# Nanobody design against a Thiomicrorhabdus helix-hairpin-helix protein

Target, a helix-hairpin-helix domain-containing protein (possibly one domain of it): MNKSYDTLQSVPGIGPKISQKLHRLGIHHPQDLCGQDPQNLYDSYQKLVGHPVDRCLLYVFRCAVYYCETAEPEAERLKWWFWKDQRETESNPN

Starting nanobody (VHH): EVQLVESGGGLVQAGGSLRLSCVASGISLAGNLSAWYRQPPGNERDWVATISRYGTSYADSVKGRFTVSRDNAKNTLYLQMNSLEPEDTATYYCWDLKNSIWGQGTLVTVSS

Co-folded model of the target and the binder:
Amino acid sequence: MNKSYDTLQSVPGIGPKISQKLHRLGIHHPQDLCGQDPQNLYDSYQKLVGHPVDRCLLYVFRCAVYYCETAEPEAERLKWWFWKDQRETESNPN
Amino acid sequence: EVQLVESGGGLVQAGGSLRLSCVASGISLAGNLSAWYRQPPGNERDWVATISRYGTSYADSVKGRFTVSRDNAKNTLYLQMNSLEPEDTATYYCWDLKNSIWGQGTLVTVSS
Repeated sequence: MNKSYDTLQSVPGIGPKISQKLHRLGIHHPQDLCGQDPQNLYDSYQKLVGHPVDRCLLYVFRCAVYYCETAEPEAERLKWWFWKDQRETESNPN
Repeated sequence: EVQLVESGGGLVQAGGSLRLSCVASGISLAGNLSAWYRQPPGNERDWVATISRYGTSYADSVKGRFTVSRDNAKNTLYLQMNSLEPEDTATYYCWDLKNSIWGQGTLVTVSS
């Protein structure tokens, strides 16, 4: 019942747990993500809960904002892991 | 240059009402996602209510008792709190998500 009314879960990478985190940030509809800074969402959530949070949440937020701001999003970019910090995972420093 | 300032807190008996105000300067609140939070003594800061372009939303614990609204001419966010309970005792903060800023807070104490 409640899942069918929670439109945030229609956004790629947002399941029940992440939807609840966004609710705590005041975000309740996918369009509320438009114009948001994913780094700021992540930092604000960590401040709200009072401890560090896995960076995967930041990657999910990057994906979600992209999806909500893009009229025809690219399918490859709807995978939250596309939004990882590439320099940490690739050997190409120079 | 950008700030949010809450006011209207105070001591009130259970069953009473208060209206909180949050005046913004340096930004316009019109169309933004803005929210009220509260931090009970010794506890985490909890979401209370949101106003955005898409309407209003409320935490289950305050539905039917609290109403969030905005006066764009005064650049002010409001929280009308009715039927107050001792469990509503907290410092209340306003939040503007787009600009990532908190106010300084206003203390609400509800006595039984």

The site comprised a loop, Gly26 to His28, and nearby residues including Arg24, Leu25, Asp32, Gln36, Asn40, Ser44 and Leu48. The nanobody met it with all three CDRs and framework residues such as Tyr37 and Trp47. Numbering is sequential along each chain, and every swap is in the binder. All structures and binding outcomes here were computed, not measured.

## 1. T50Y

T50Y was predicted to impair binding severely. In CDR2, Thr50 had rested on the target's Gly26 and hydrogen-bonded to its backbone. The variant could not be placed reliably, perhaps because a tyrosine ring cannot fit so close to the target's main chain.

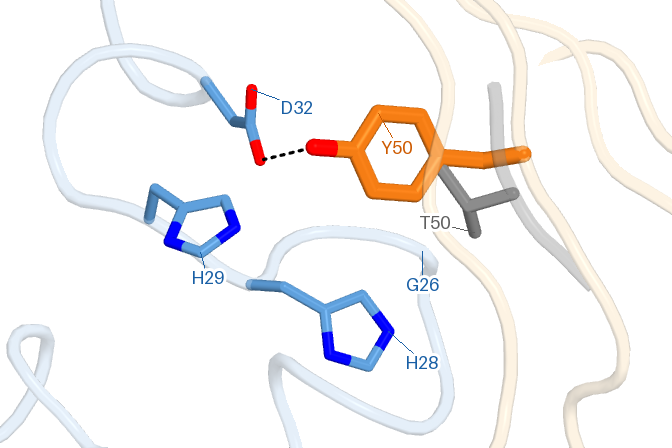
T50Y near target Gly26, His28 and Asp32, with the old side chain gray, the new one orange and target residues blue. Throughout, dashed lines are the polar contacts of just the one model drawn; a bond that most other predictions lack is treated as absent in the text.

## 2. L33A + S57G

This variant was far less likely to bind, by the model. Leu33 in CDR1 had covered target Gly26, Ile27 and Asp32, while Ser57 in CDR2 lay against His28. No dependable complex emerged. Both swaps removed contact surface, so neither could be blamed alone.

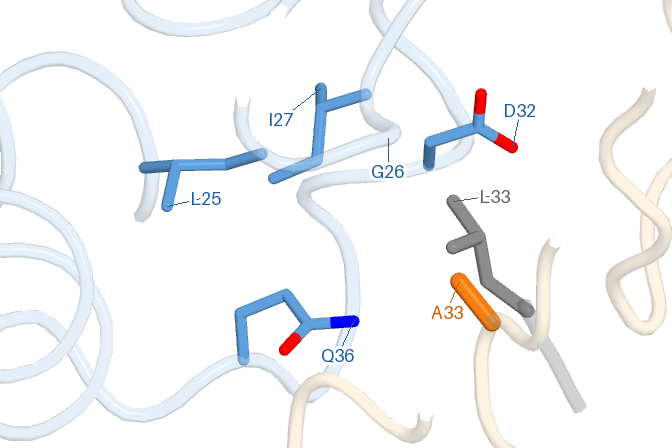
L33A beside target Gly26, Ile27 and Asp32.

## 3. S52T + L97K

Together, S52T and L97K were predicted to impair binding greatly. Ser52 in CDR2 had only grazed target Asp32, whereas Leu97 in CDR3 nestled against Ile27, Gln36 and Leu41. The variant's placement was uncertain. Putting a charge on that largely nonpolar patch may have been costly, though L97K was not isolated.

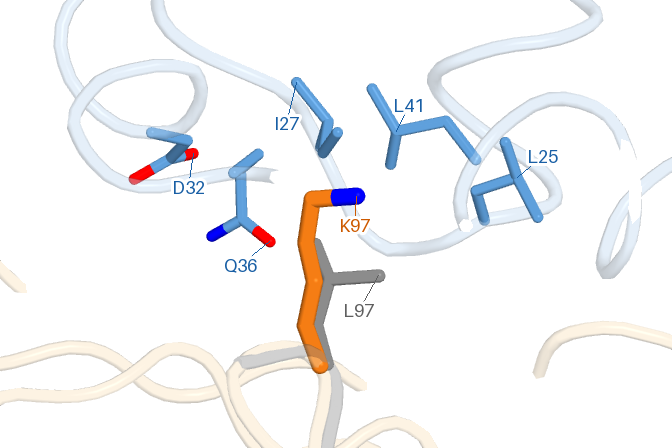
L97K, overlaid on the earlier pose, with target Ile27, Gln36 and Leu41.

## 4. S34V

S34V was predicted to improve binding and became the current lead. Neither side chain at this CDR1 position kept steady contact with the target, but the backbones of binder Leu97 and Lys98 gained hydrogen bonds to target Asn40. Valine favors β-strands and may have helped position CDR3 indirectly.

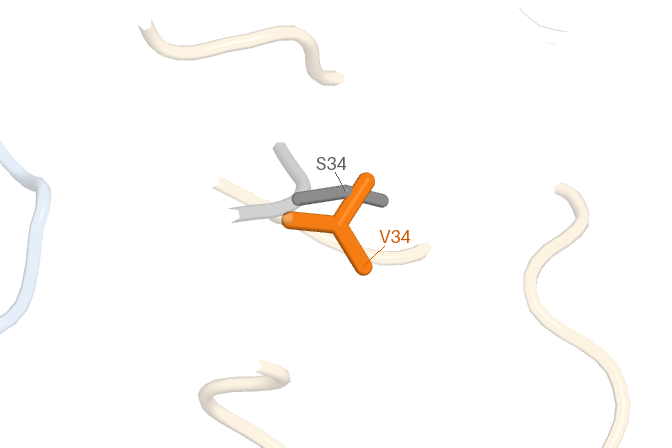
S34V, with no target residue near enough to draw.

## 5. S52T

Alone, S52T left the nanobody less likely to bind than the current lead, by the model. Threonine brushed target Asp32 as serine had, while binder Leu33 lost its contact with that aspartate. The extra methyl group may have disturbed local packing.

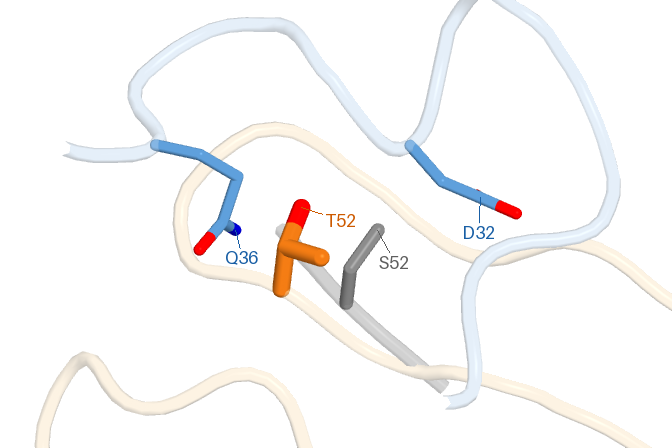
S52T near target Asp32 and Gln36.

## 6. S52R

S52R was predicted to impair binding. Arginine turned the faint contact with target Asp32 into a salt bridge. Elsewhere, binder Tyr37 lost a hydrogen bond to the target's His23 backbone, and binder Trp95 traded its hold on Leu25 for packing against Ser44. The charge pair apparently did not repay these shifts.

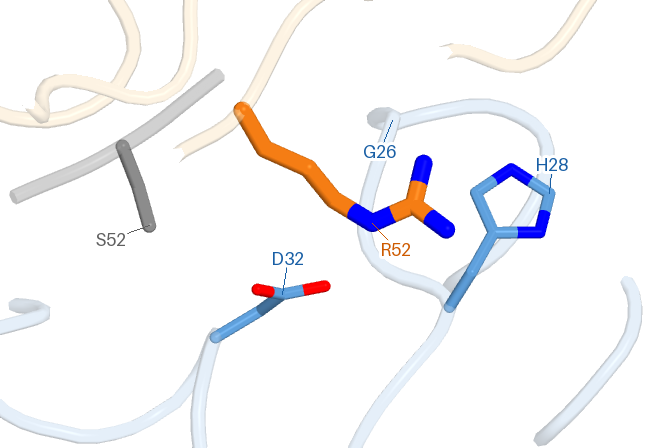
S52R with target Gly26, His28 and Asp32.

## 7. S52N

With S52N, the design was less likely to bind, by the model. Asparagine added a hydrogen bond to target Asp32, so the contacts did not explain the decline. All three replacements were larger than serine, suggesting limited room.

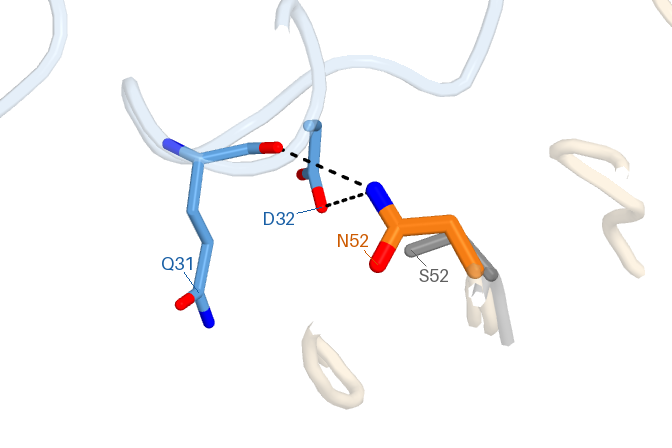
S52N beside target Gln31 and Asp32.

## 8. A30S

A30S left predicted binding about the same and was not kept. This CDR1 position had no steady target contact with either residue, so the added hydroxyl presumably had little to act on.

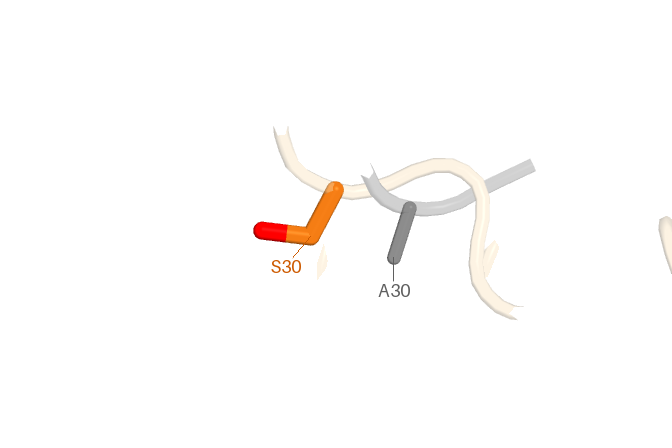
A30S, with no target residue close enough to show.

## 9. L33Y + I101W

The model rated L33Y + I101W much less likely to bind. Leu33 had sat against target Gly26, Ile27 and Asp32, and Ile101 in CDR3 had just reached Lys47. The variant had no trustworthy pose; either bulky ring could have crowded the interface.

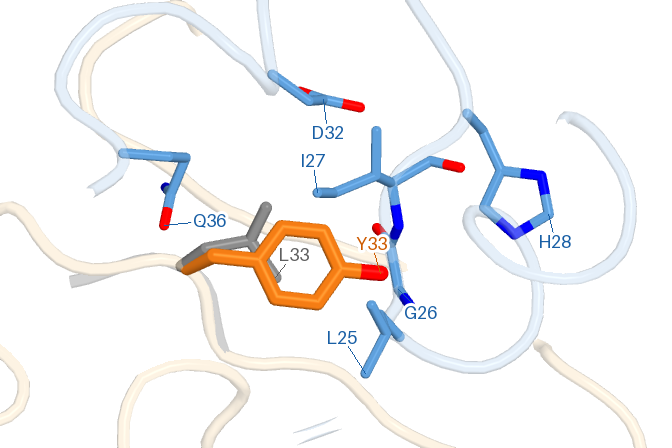
L33Y, overlaid on the earlier pose, with target Gly26, Ile27 and Asp32.

## 10. K98S

K98S was predicted to impair binding. Lys98 in CDR3 had hydrogen-bonded through its backbone to target Asn40, which serine scarcely reached. Since both residues offer the same backbone groups, the side chain probably influenced how the loop sat.

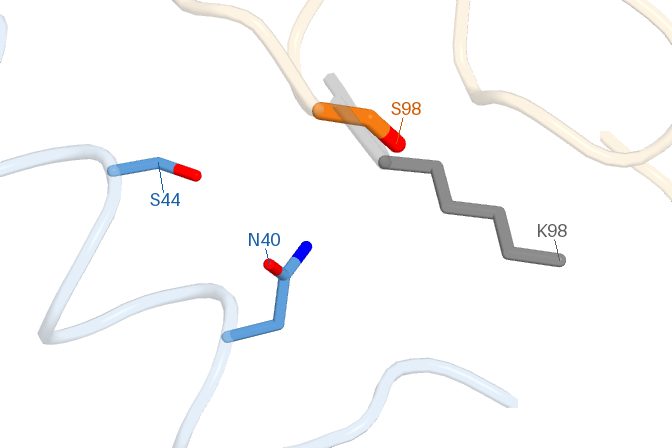
K98S near target Asn40 and Ser44.

## 11. Y54R + S100D

This pair was predicted to impair binding sharply. Tyr54 in CDR2 had leaned on target Gln31 and Cys34, while Ser100 in CDR3 packed against and hydrogen-bonded to Ser44 and Lys47. No reliable pose was found. Both swaps put charges at neutral contact points, and their effects could not be separated.

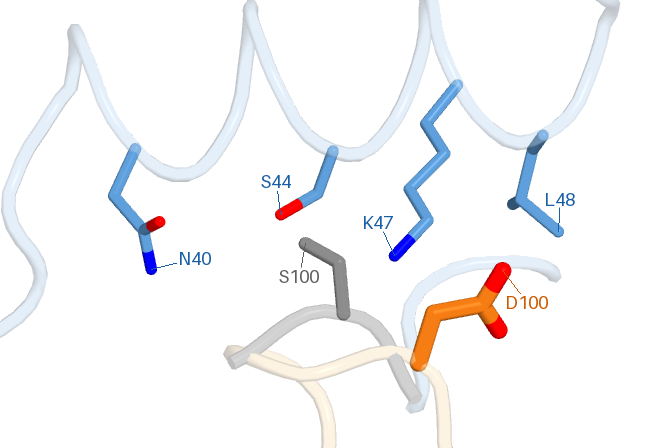
S100D among target Asn40, Ser44, Lys47 and Leu48.

## 12. W95A

W95A was more likely to bind, by the model, and joined S34V in the current lead. Trp95 in CDR3 had packed against target Leu25 and hydrogen-bonded to its backbone; alanine made no steady contact. The pose shifted, and binder Tyr37 took over both roles and reached Leu48, giving up its bond to His23. Binder Leu33 left Gly26 and Ile27. Removing the large ring may have let the framework settle better.

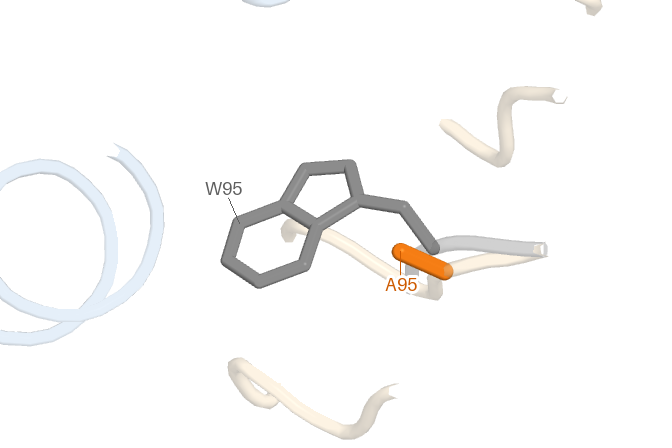
W95A, with the old binder overlaid on the new pose and no target residue near enough to draw.

## 13. S57H

Predicted binding was essentially unchanged by S57H, which was not kept. Histidine packed against target His28, which serine had only skimmed, and framework Glu44 and Arg45 gained contacts around target Lys47 to Val49. However, CDR3 lost hydrogen bonds to target Gly35, Ser44 and Lys47, possibly cancelling the gains.

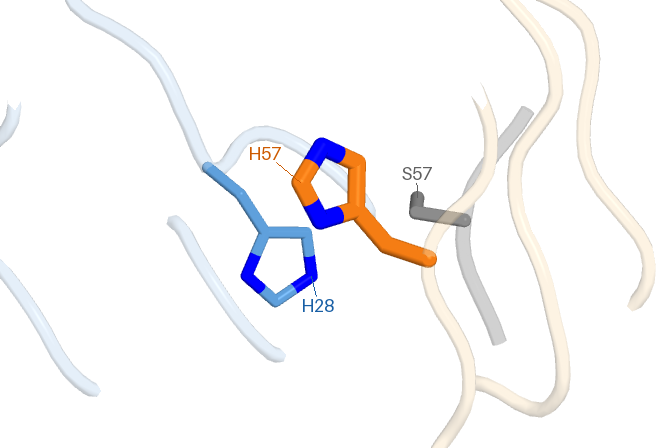
S57H beside target His28.

## 14. S57R + N99I

This variant was about as likely to bind as the current lead, by the model, and was set aside. Arg57 reached further than serine, packing against target His28 and His29, hydrogen-bonding to His29 and forming a salt bridge with Asp32. In CDR3, Ile99 only grazed target Asn40, like the asparagine before it. That loop gained a hydrogen bond to target Gln36 but lost those to Gly35 and Lys47.

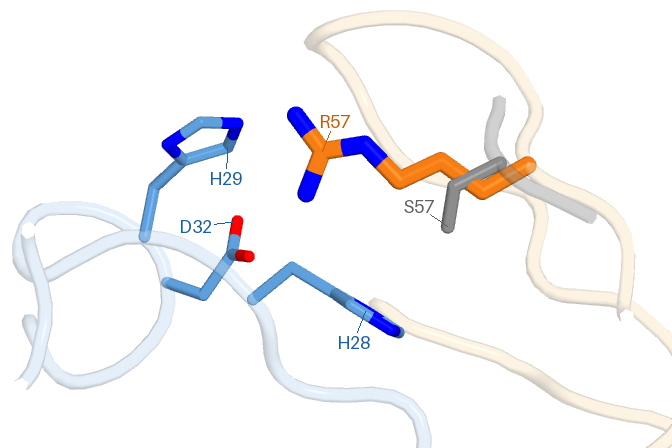
S57R with target His28, His29 and Asp32.

## 15. S52T

On the lead now carrying Ala95, S52T was predicted to impair binding severely. Contact with target Asp32 stayed marginal. Binder Lys98 exchanged a hydrogen bond to target Gly35 for one to Gln36, and Ser100 lost its bond to Lys47. The previous variant had tolerated the same shifts, so they did not explain the drop.

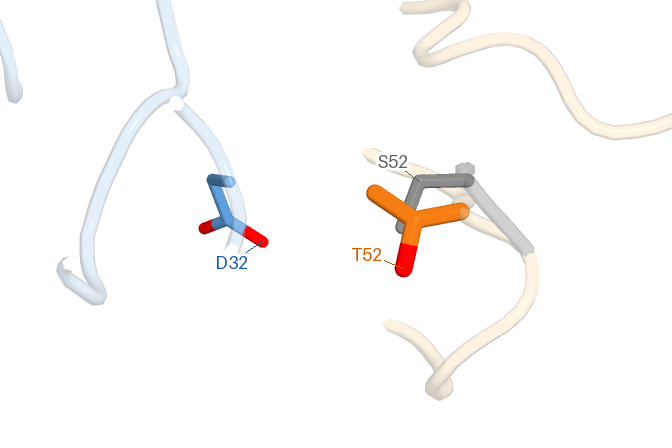
S52T next to target Asp32.

## 16. S57H + K98T

S57H + K98T was predicted to improve binding and became the current lead. His57 again packed against target His28. Thr98 kept the backbone hydrogen bond to target Asn40 and bonded to Gln36 in place of Gly35. Binder Leu33 gained packing against Ile27 and Gln36, and Ser52 a hydrogen bond to Asp32, although binder Asp46 lost a salt bridge to Arg24. Since S57H alone had been neutral, the gain probably needed Thr98, by itself or with His57.

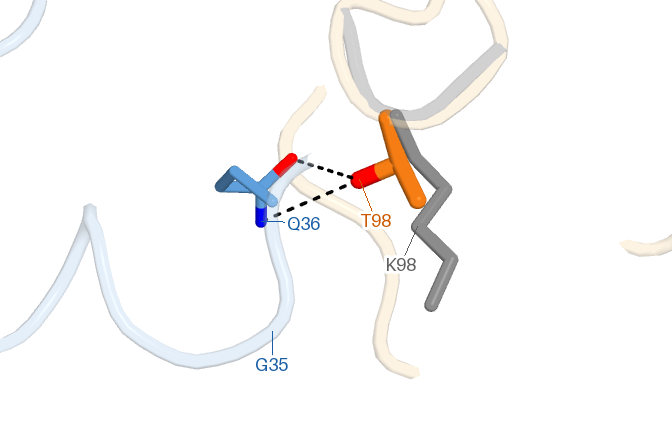
K98T near target Gly35 and Gln36.

## What the target wants from a binder

The best design carried S34V + W95A + S57H + K98T. It had a confidently modelled interface and was predicted to bind far better than the start.

Final sequence: EVQLVESGGGLVQAGGSLRLSCVASGISLAGNLVAWYRQPPGNERDWVATISRYGTHYADSVKGRFTVSRDNAKNTLYLQMNSLEPEDTATYYCADLTNSIWGQGTLVTVSS

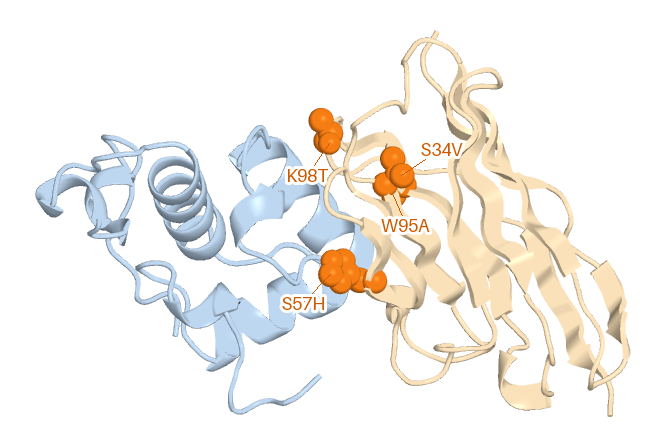
The final complex, with the target pale blue, the binder pale orange and changed side chains as orange spheres.

The predictions favored nonpolar and aromatic cover for this site. Binder Leu33 and Leu97 lay on target Ile27, Tyr37 on Leu25 and Leu48, Trp47 across Arg24 to His28, Tyr54 on Gln31, and Trp102 on Ser44, Lys47 and Leu48. Binder Glu44 paired with target Arg24, and His57 rested on His28.

Small hydroxyl side chains suited the polar contacts: binder Thr50 to the target's Gly26 backbone, Ser52 to Asp32, Thr98 to Gln36 and Ser100 to Ser44. Away from direct contact, the model preferred valine at binder position 34 and alanine at 95.

The predictions argued against a large ring at binder position 50, enlarging Ser52 even to gain a salt bridge, and serine at 98. Replacing Leu33, Tyr54, Leu97 or Ser100 also looked risky, though those swaps were tried only in pairs.